Student: What surface does this antibody Fv cover on its target, an EF-hand domain-containing protein from Malvaceae?

Target: MGRKFGNTGASGDNKEELKRVFKLYGEKNGVTRLYKDDLKNAFEYLGALMPTYKAASALRYIDTDNSGYISGDELEALVEYARSSGFR

Starting Fv: VH: QVHLVQSGAEVKEPGSSVTVSCKASGGNIRKSEISWVRQAPGQGLEWMGGIIPDYEIVTSAQRFQGRVTFTADESTTTVYMDLSSLRSDDTAVYYCARIPMYRTSSGSLRFTHAFDSWGQGTLVTVSS VL: EIVMTQSPATLSLSSGERATLSCRASRSVGKKLAWYQQKPGQAPRLLIYDASKLATGFSARFAGSGSGTEFTLTISSLQSEDSAIYYCQQRSGWGLFTFGQGTKVEIK

Tutor: Mostly a helical face: nonpolar Val21 and Leu24 and aromatic Tyr25 and Tyr45, with charged Arg20, Glu27 and Glu44 nearby. It also reaches the target's N-terminal stretch. Binder residues are marked VH or VL and numbered sequentially along each chain; unmarked residues are the target's. All structures and changes in binding here are predictions, not measurements. Each variant is compared with the reference, the best design so far.

Student: What does VH Ser108→Tyr + VH Leu109→Ile do?

Tutor: It is predicted to weaken binding, so the start remains the reference. The tyrosine lies against Asp37 and Asp38, where serine only grazed Asp38, and isoleucine keeps leucine's contacts with Leu24 and Tyr25. But the pose shifts, and hydrogen bonds to the Gly6 and Leu24 backbones disappear. Neither change can be blamed alone.

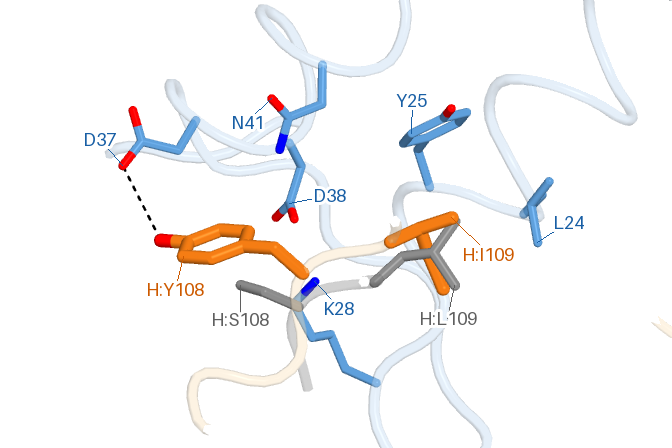
VH Ser108→Tyr + VH Leu109→Ile near Leu24, Tyr25, Asp37 and Asp38, with old side chains gray, new ones orange and target residues blue. Dashes in these pictures mark polar contacts in a single prediction; a bond that most other predictions lack is treated as absent in the text.

Student: And VH Phe111→Ile + VH Thr112→Gly, also in CDR-H3?

Tutor: This pair is predicted to be beneficial and becomes the reference. Phenylalanine rested on Tyr25; isoleucine reaches both Tyr25 and Tyr45. VH position 112 has no lasting target contact either way. The pose shifts, and VH Glu33 gains a hydrogen bond to Tyr45. A compact branched side chain may suit these rings, though glycine could help by letting the loop adjust.

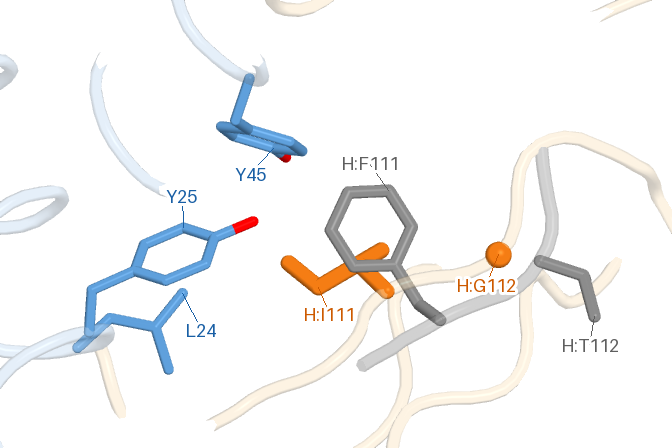
VH Phe111→Ile + VH Thr112→Gly near Tyr25 and Tyr45, with the old binder laid onto the new pose.

Student: What about VH Asp54→Gly + VL Gly93→Arg?

Tutor: That is predicted to be neutral and is not kept. VH position 54 stays clear of the target, and the arginine, like the glycine, only skims Tyr45, Leu46 and Gly47.

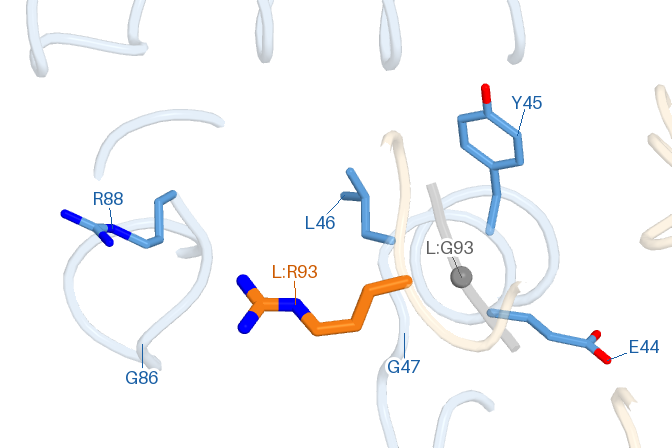
VL Gly93→Arg near Tyr45, Leu46 and Gly47.

Student: How does VH Tyr55→Thr + VH Arg103→Pro fare?

Tutor: Predicted binding is about the same, so the reference stays. The tyrosine's packing on Leu24 and hydrogen bond to Glu27 go, as does the arginine's salt bridge to Glu27. Relief of repulsion between that arginine and Lys28, plus a new backbone hydrogen bond from VH Leu109 to Asn41, may compensate.

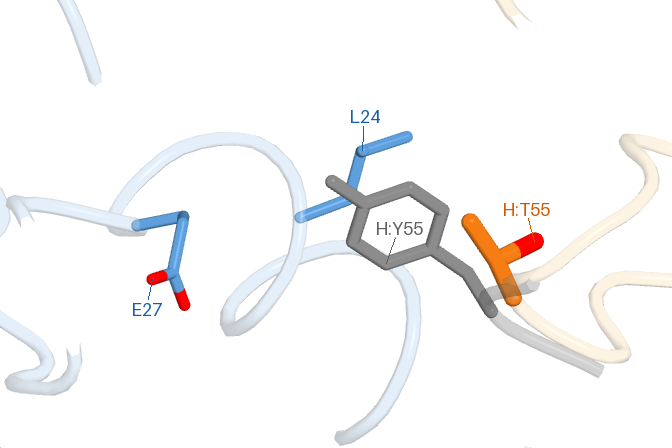
VH Tyr55→Thr near Leu24 and Glu27.

Student: And VH Pro53→Val + VH Ser108→Ile?

Tutor: The pair is predicted to be neutral and is set aside. Valine brushes Arg3 and Phe5, which proline did not hold. Isoleucine, like serine, meets the polar patch around Asp38 only lightly, so the added hydrocarbon seems to find little to bury.

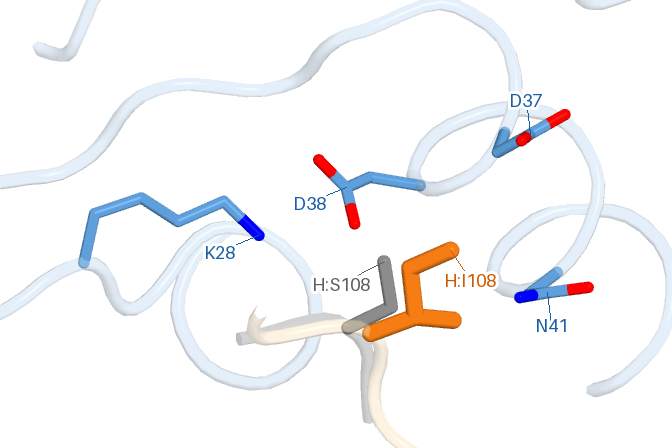
VH Ser108→Ile near Asp37, Asp38 and Asn41.

Student: What happens with VH Val58→Ile, in CDR-H2?

Tutor: It is predicted to leave binding much as it is, and valine stays. Valine sits against Gly6 and Asn7; the larger isoleucine touches them only loosely.

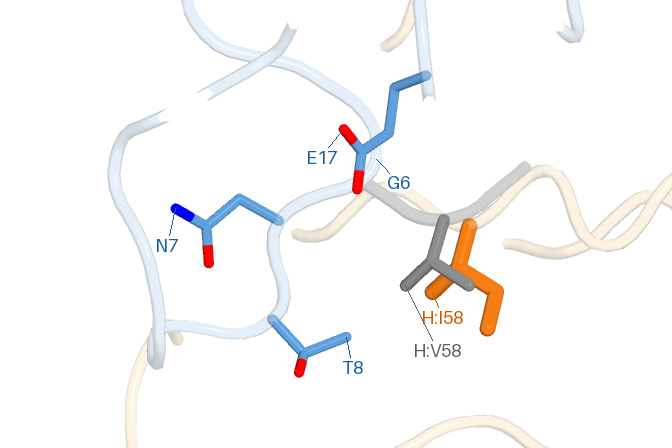
VH Val58→Ile beside Gly6 and Asn7.

Student: And VH Tyr55→Phe?

Tutor: It is predicted to be deleterious. The ring still covers Leu24, but without the hydroxyl it cannot hydrogen-bond to Glu27, and VH Arg103 loses its salt bridge there. Yet the threonine and proline variant lost both bonds at no apparent cost, so they do not fully explain this.

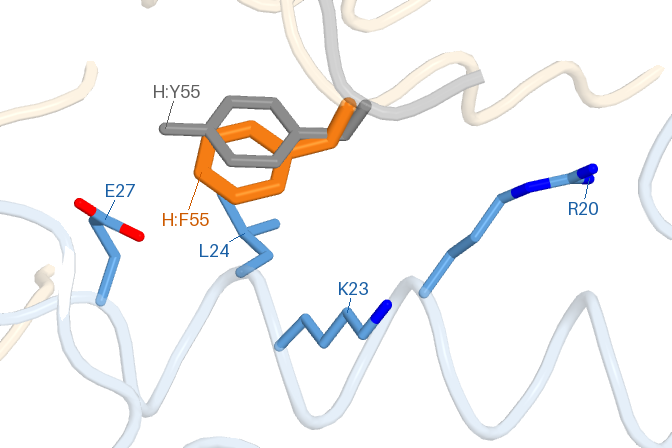
VH Tyr55→Phe beside Lys23, Leu24 and Glu27.

Student: What of VH Val58→Tyr?

Tutor: Its predicted effect is neutral, so it is not adopted. Tyrosine keeps valine's contacts with Gly6 and Asn7 and adds Phe5. This spot appears to have room for a ring without rewarding one.

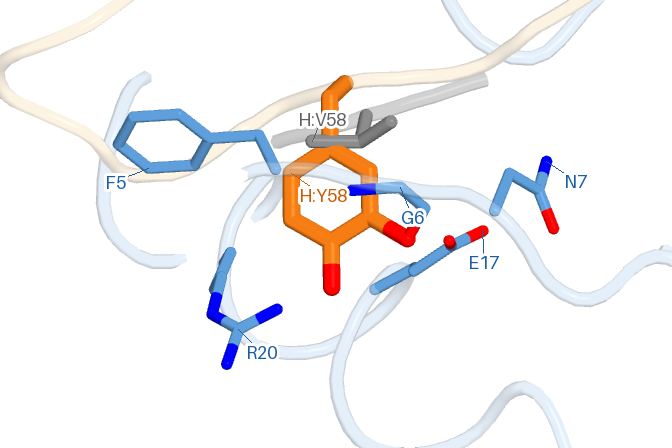
VH Val58→Tyr beside Phe5, Gly6 and Asn7.

Student: And VH Ile57→Leu + VH Gly107→Ile?

Tutor: Together they are predicted to be neutral, and the reference holds. Leucine retains Val21 but gives up Arg20 and Leu24. The new isoleucine lies against Lys28, which glycine hardly reached, and bonds to it through its backbone. Loss and gain may cancel.

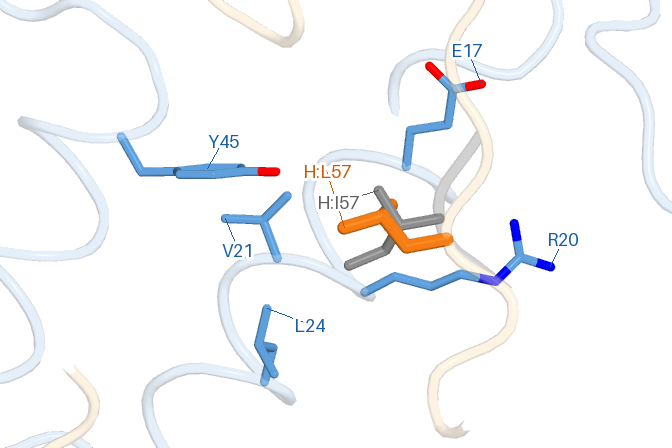
VH Ile57→Leu near Arg20, Val21 and Leu24.

Student: What does VH Tyr55→Leu + VH Val58→Leu do?

Tutor: This variant is predicted to weaken binding. The first leucine keeps Leu24 but loses Glu27; the second keeps Asn7 but loses Gly6. VH Arg103's salt bridge also breaks. The pattern resembles the phenylalanine variant, but the two changes cannot be separated.

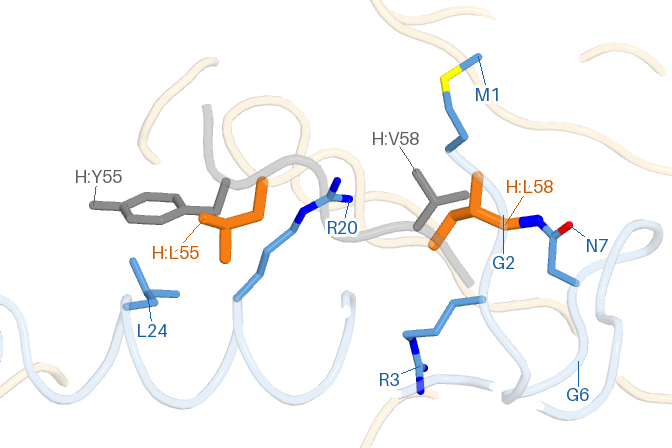
VH Tyr55→Leu + VH Val58→Leu near Gly6, Asn7 and Leu24.

Student: How about VH Asp54→Thr?

Tutor: It is predicted to be neutral and is not carried forward. Neither side chain makes lasting contact with the target, which probably explains the tolerance.

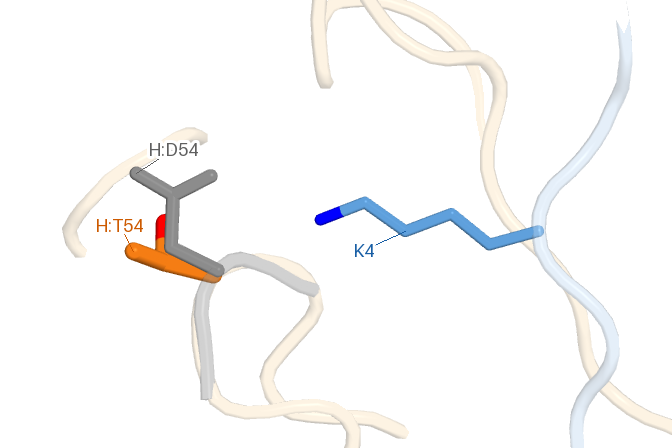
VH Asp54→Thr, shown with Lys4.

Student: And VH Thr104→Asp, in CDR-H3?

Tutor: That is predicted to strengthen binding, giving a new reference. Threonine had no stable partner, whereas aspartate hydrogen-bonds to Asn41, whose amide is a natural donor for a carboxylate. VH Ser106 gains a bond to Asp37, and VH Glu74 pairs with the Gly2 backbone. These gains apparently outweigh lost hydrogen bonds to Leu24 and Glu27.

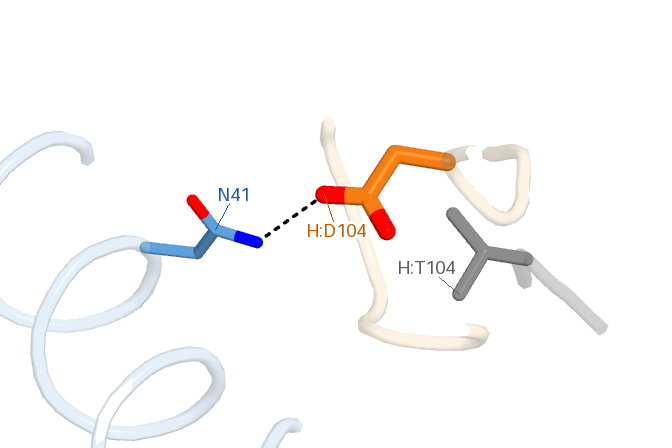
VH Thr104→Asp beside Asn41, with the old binder laid onto the new pose.

Student: What about VL Trp94→Tyr, in CDR-L3?

Tutor: It is predicted to be strongly deleterious. Tryptophan spans Asn14, Glu17, Leu18, Val21, Tyr45 and Leu46; tyrosine holds only Leu46, and the pose shifts. The broad indole probably fills a largely nonpolar site between helices that a single ring cannot.

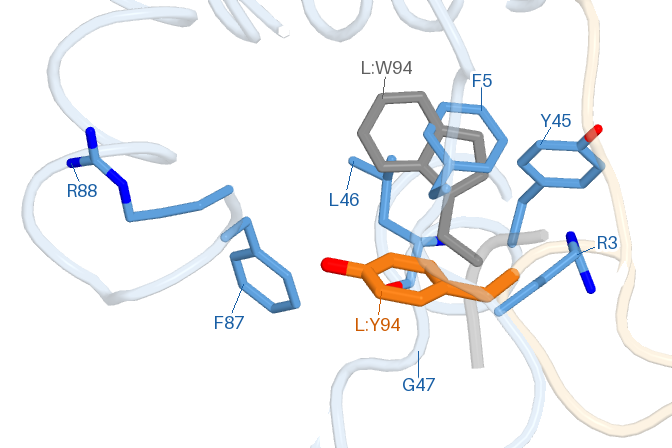
VL Trp94→Tyr near Tyr45 and Leu46.

Student: And VH Ile111→Asn?

Tutor: This is predicted to weaken binding sharply. Asparagine hydrogen-bonds to Tyr25 but forfeits isoleucine's packing against Tyr25 and Tyr45. Though similar in size, a polar amide seems a poor substitute for hydrocarbon against these rings.

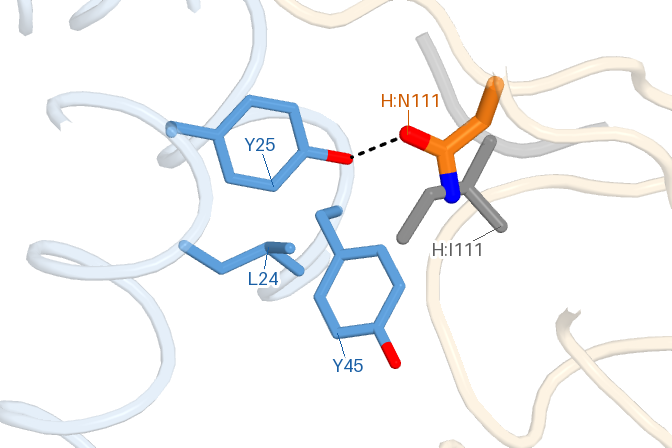
VH Ile111→Asn near Tyr25 and Tyr45.

Student: What follows from VH Glu33→Lys, in CDR-H1?

Tutor: It is predicted to weaken binding greatly. Lysine still hydrogen-bonds to Tyr45 and even packs against it, so the direct contact does not explain the drop. The reversed charge may disturb neighbours: VL Arg91 gains a salt bridge to Glu44, while VH Asp104 loses Asn41.

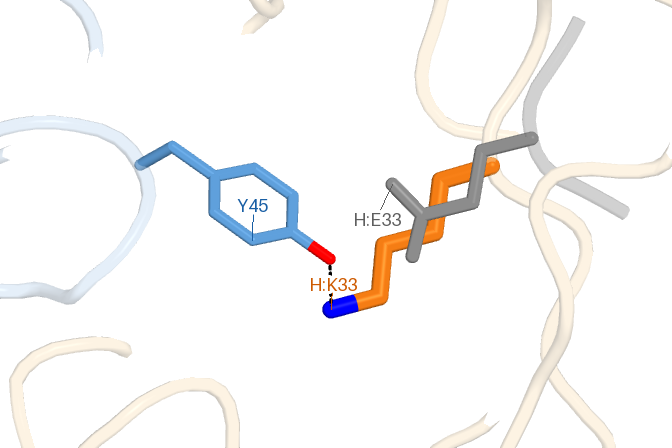
VH Glu33→Lys beside Tyr45.

Student: And VH Val58→Ile + VL Lys32→His?

Tutor: The combination is predicted to be deleterious. Histidine, shorter and mostly uncharged, loses lysine's salt bridge to Glu44. Isoleucine trades valine's contacts with Gly6 and Glu17 for Thr8. It was neutral alone, which casts suspicion on the histidine, but that was against an earlier reference.

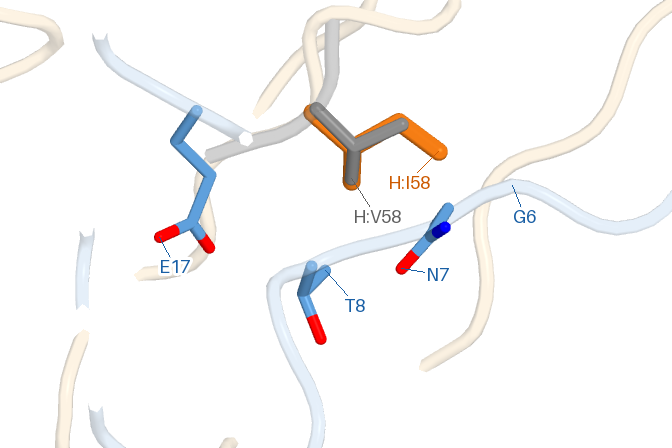
VH Val58→Ile near Gly6, Thr8 and Glu17.

Student: How does VH Tyr55→Val + VL Arg91→Tyr do?

Tutor: It is predicted to be highly deleterious. Valine keeps the Leu24 contact, but the new tyrosine loses arginine's packing and hydrogen bond with Tyr45. The pose shifts, and VH Glu33 lets go of Tyr45 too. Disruption around that ring is a plausible cause, though neither change is isolated.

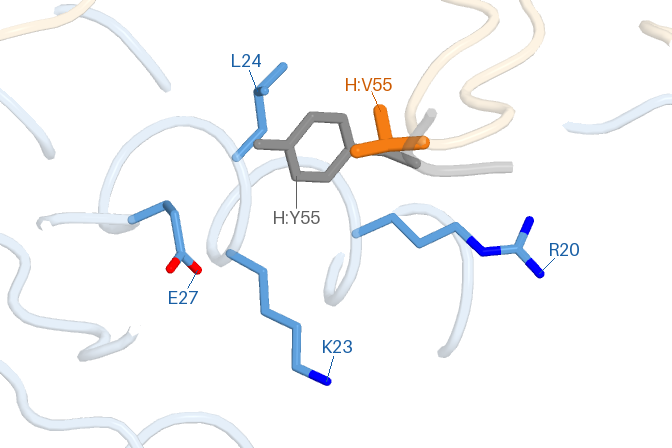
VH Tyr55→Val near Leu24 and Glu27.

Student: Which design comes out best overall?

Tutor: The one carrying VH Phe111→Ile + VH Thr112→Gly + VH Thr104→Asp. It is predicted to bind far better than the start, with a confidently modelled interface.

Final Fv: VH: QVHLVQSGAEVKEPGSSVTVSCKASGGNIRKSEISWVRQAPGQGLEWMGGIIPDYEIVTSAQRFQGRVTFTADESTTTVYMDLSSLRSDDTAVYYCARIPMYRDSSGSLRIGHAFDSWGQGTLVTVSS VL: EIVMTQSPATLSLSSGERATLSCRASRSVGKKLAWYQQKPGQAPRLLIYDASKLATGFSARFAGSGSGTEFTLTISSLQSEDSAIYYCQQRSGWGLFTFGQGTKVEIK

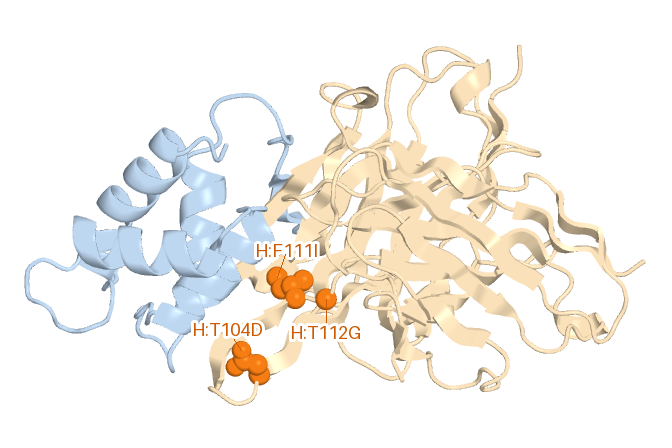
The final complex, with the target pale blue, the binder pale orange and side chains that differ from the start as orange spheres.

Student: So what does this target want from a binder?

Tutor: The predictions favor close packing around Tyr45: a broad indole at VL 94, reaching Leu18, Val21 and Leu46, and a compact nonpolar side chain at VH 111, reaching Tyr25. VH Ile57 and VH Leu109 cover neighbouring Leu24.

Around that core, they favor carboxylates at VH 33 for Tyr45 and VH 104 for Asn41. Keeping VL Arg91 on Tyr45, VL Lys32 on Glu44 and VH Tyr55 on Leu24 also looks prudent, though the evidence for those two VL positions comes only from paired changes.

Extra bulk at VH 58 or VH 108 brings no predicted gain, and VH 54 appears tolerant. Above all, the predictions argue against shrinking VL Trp94, making VH 111 polar or reversing the charge at VH 33.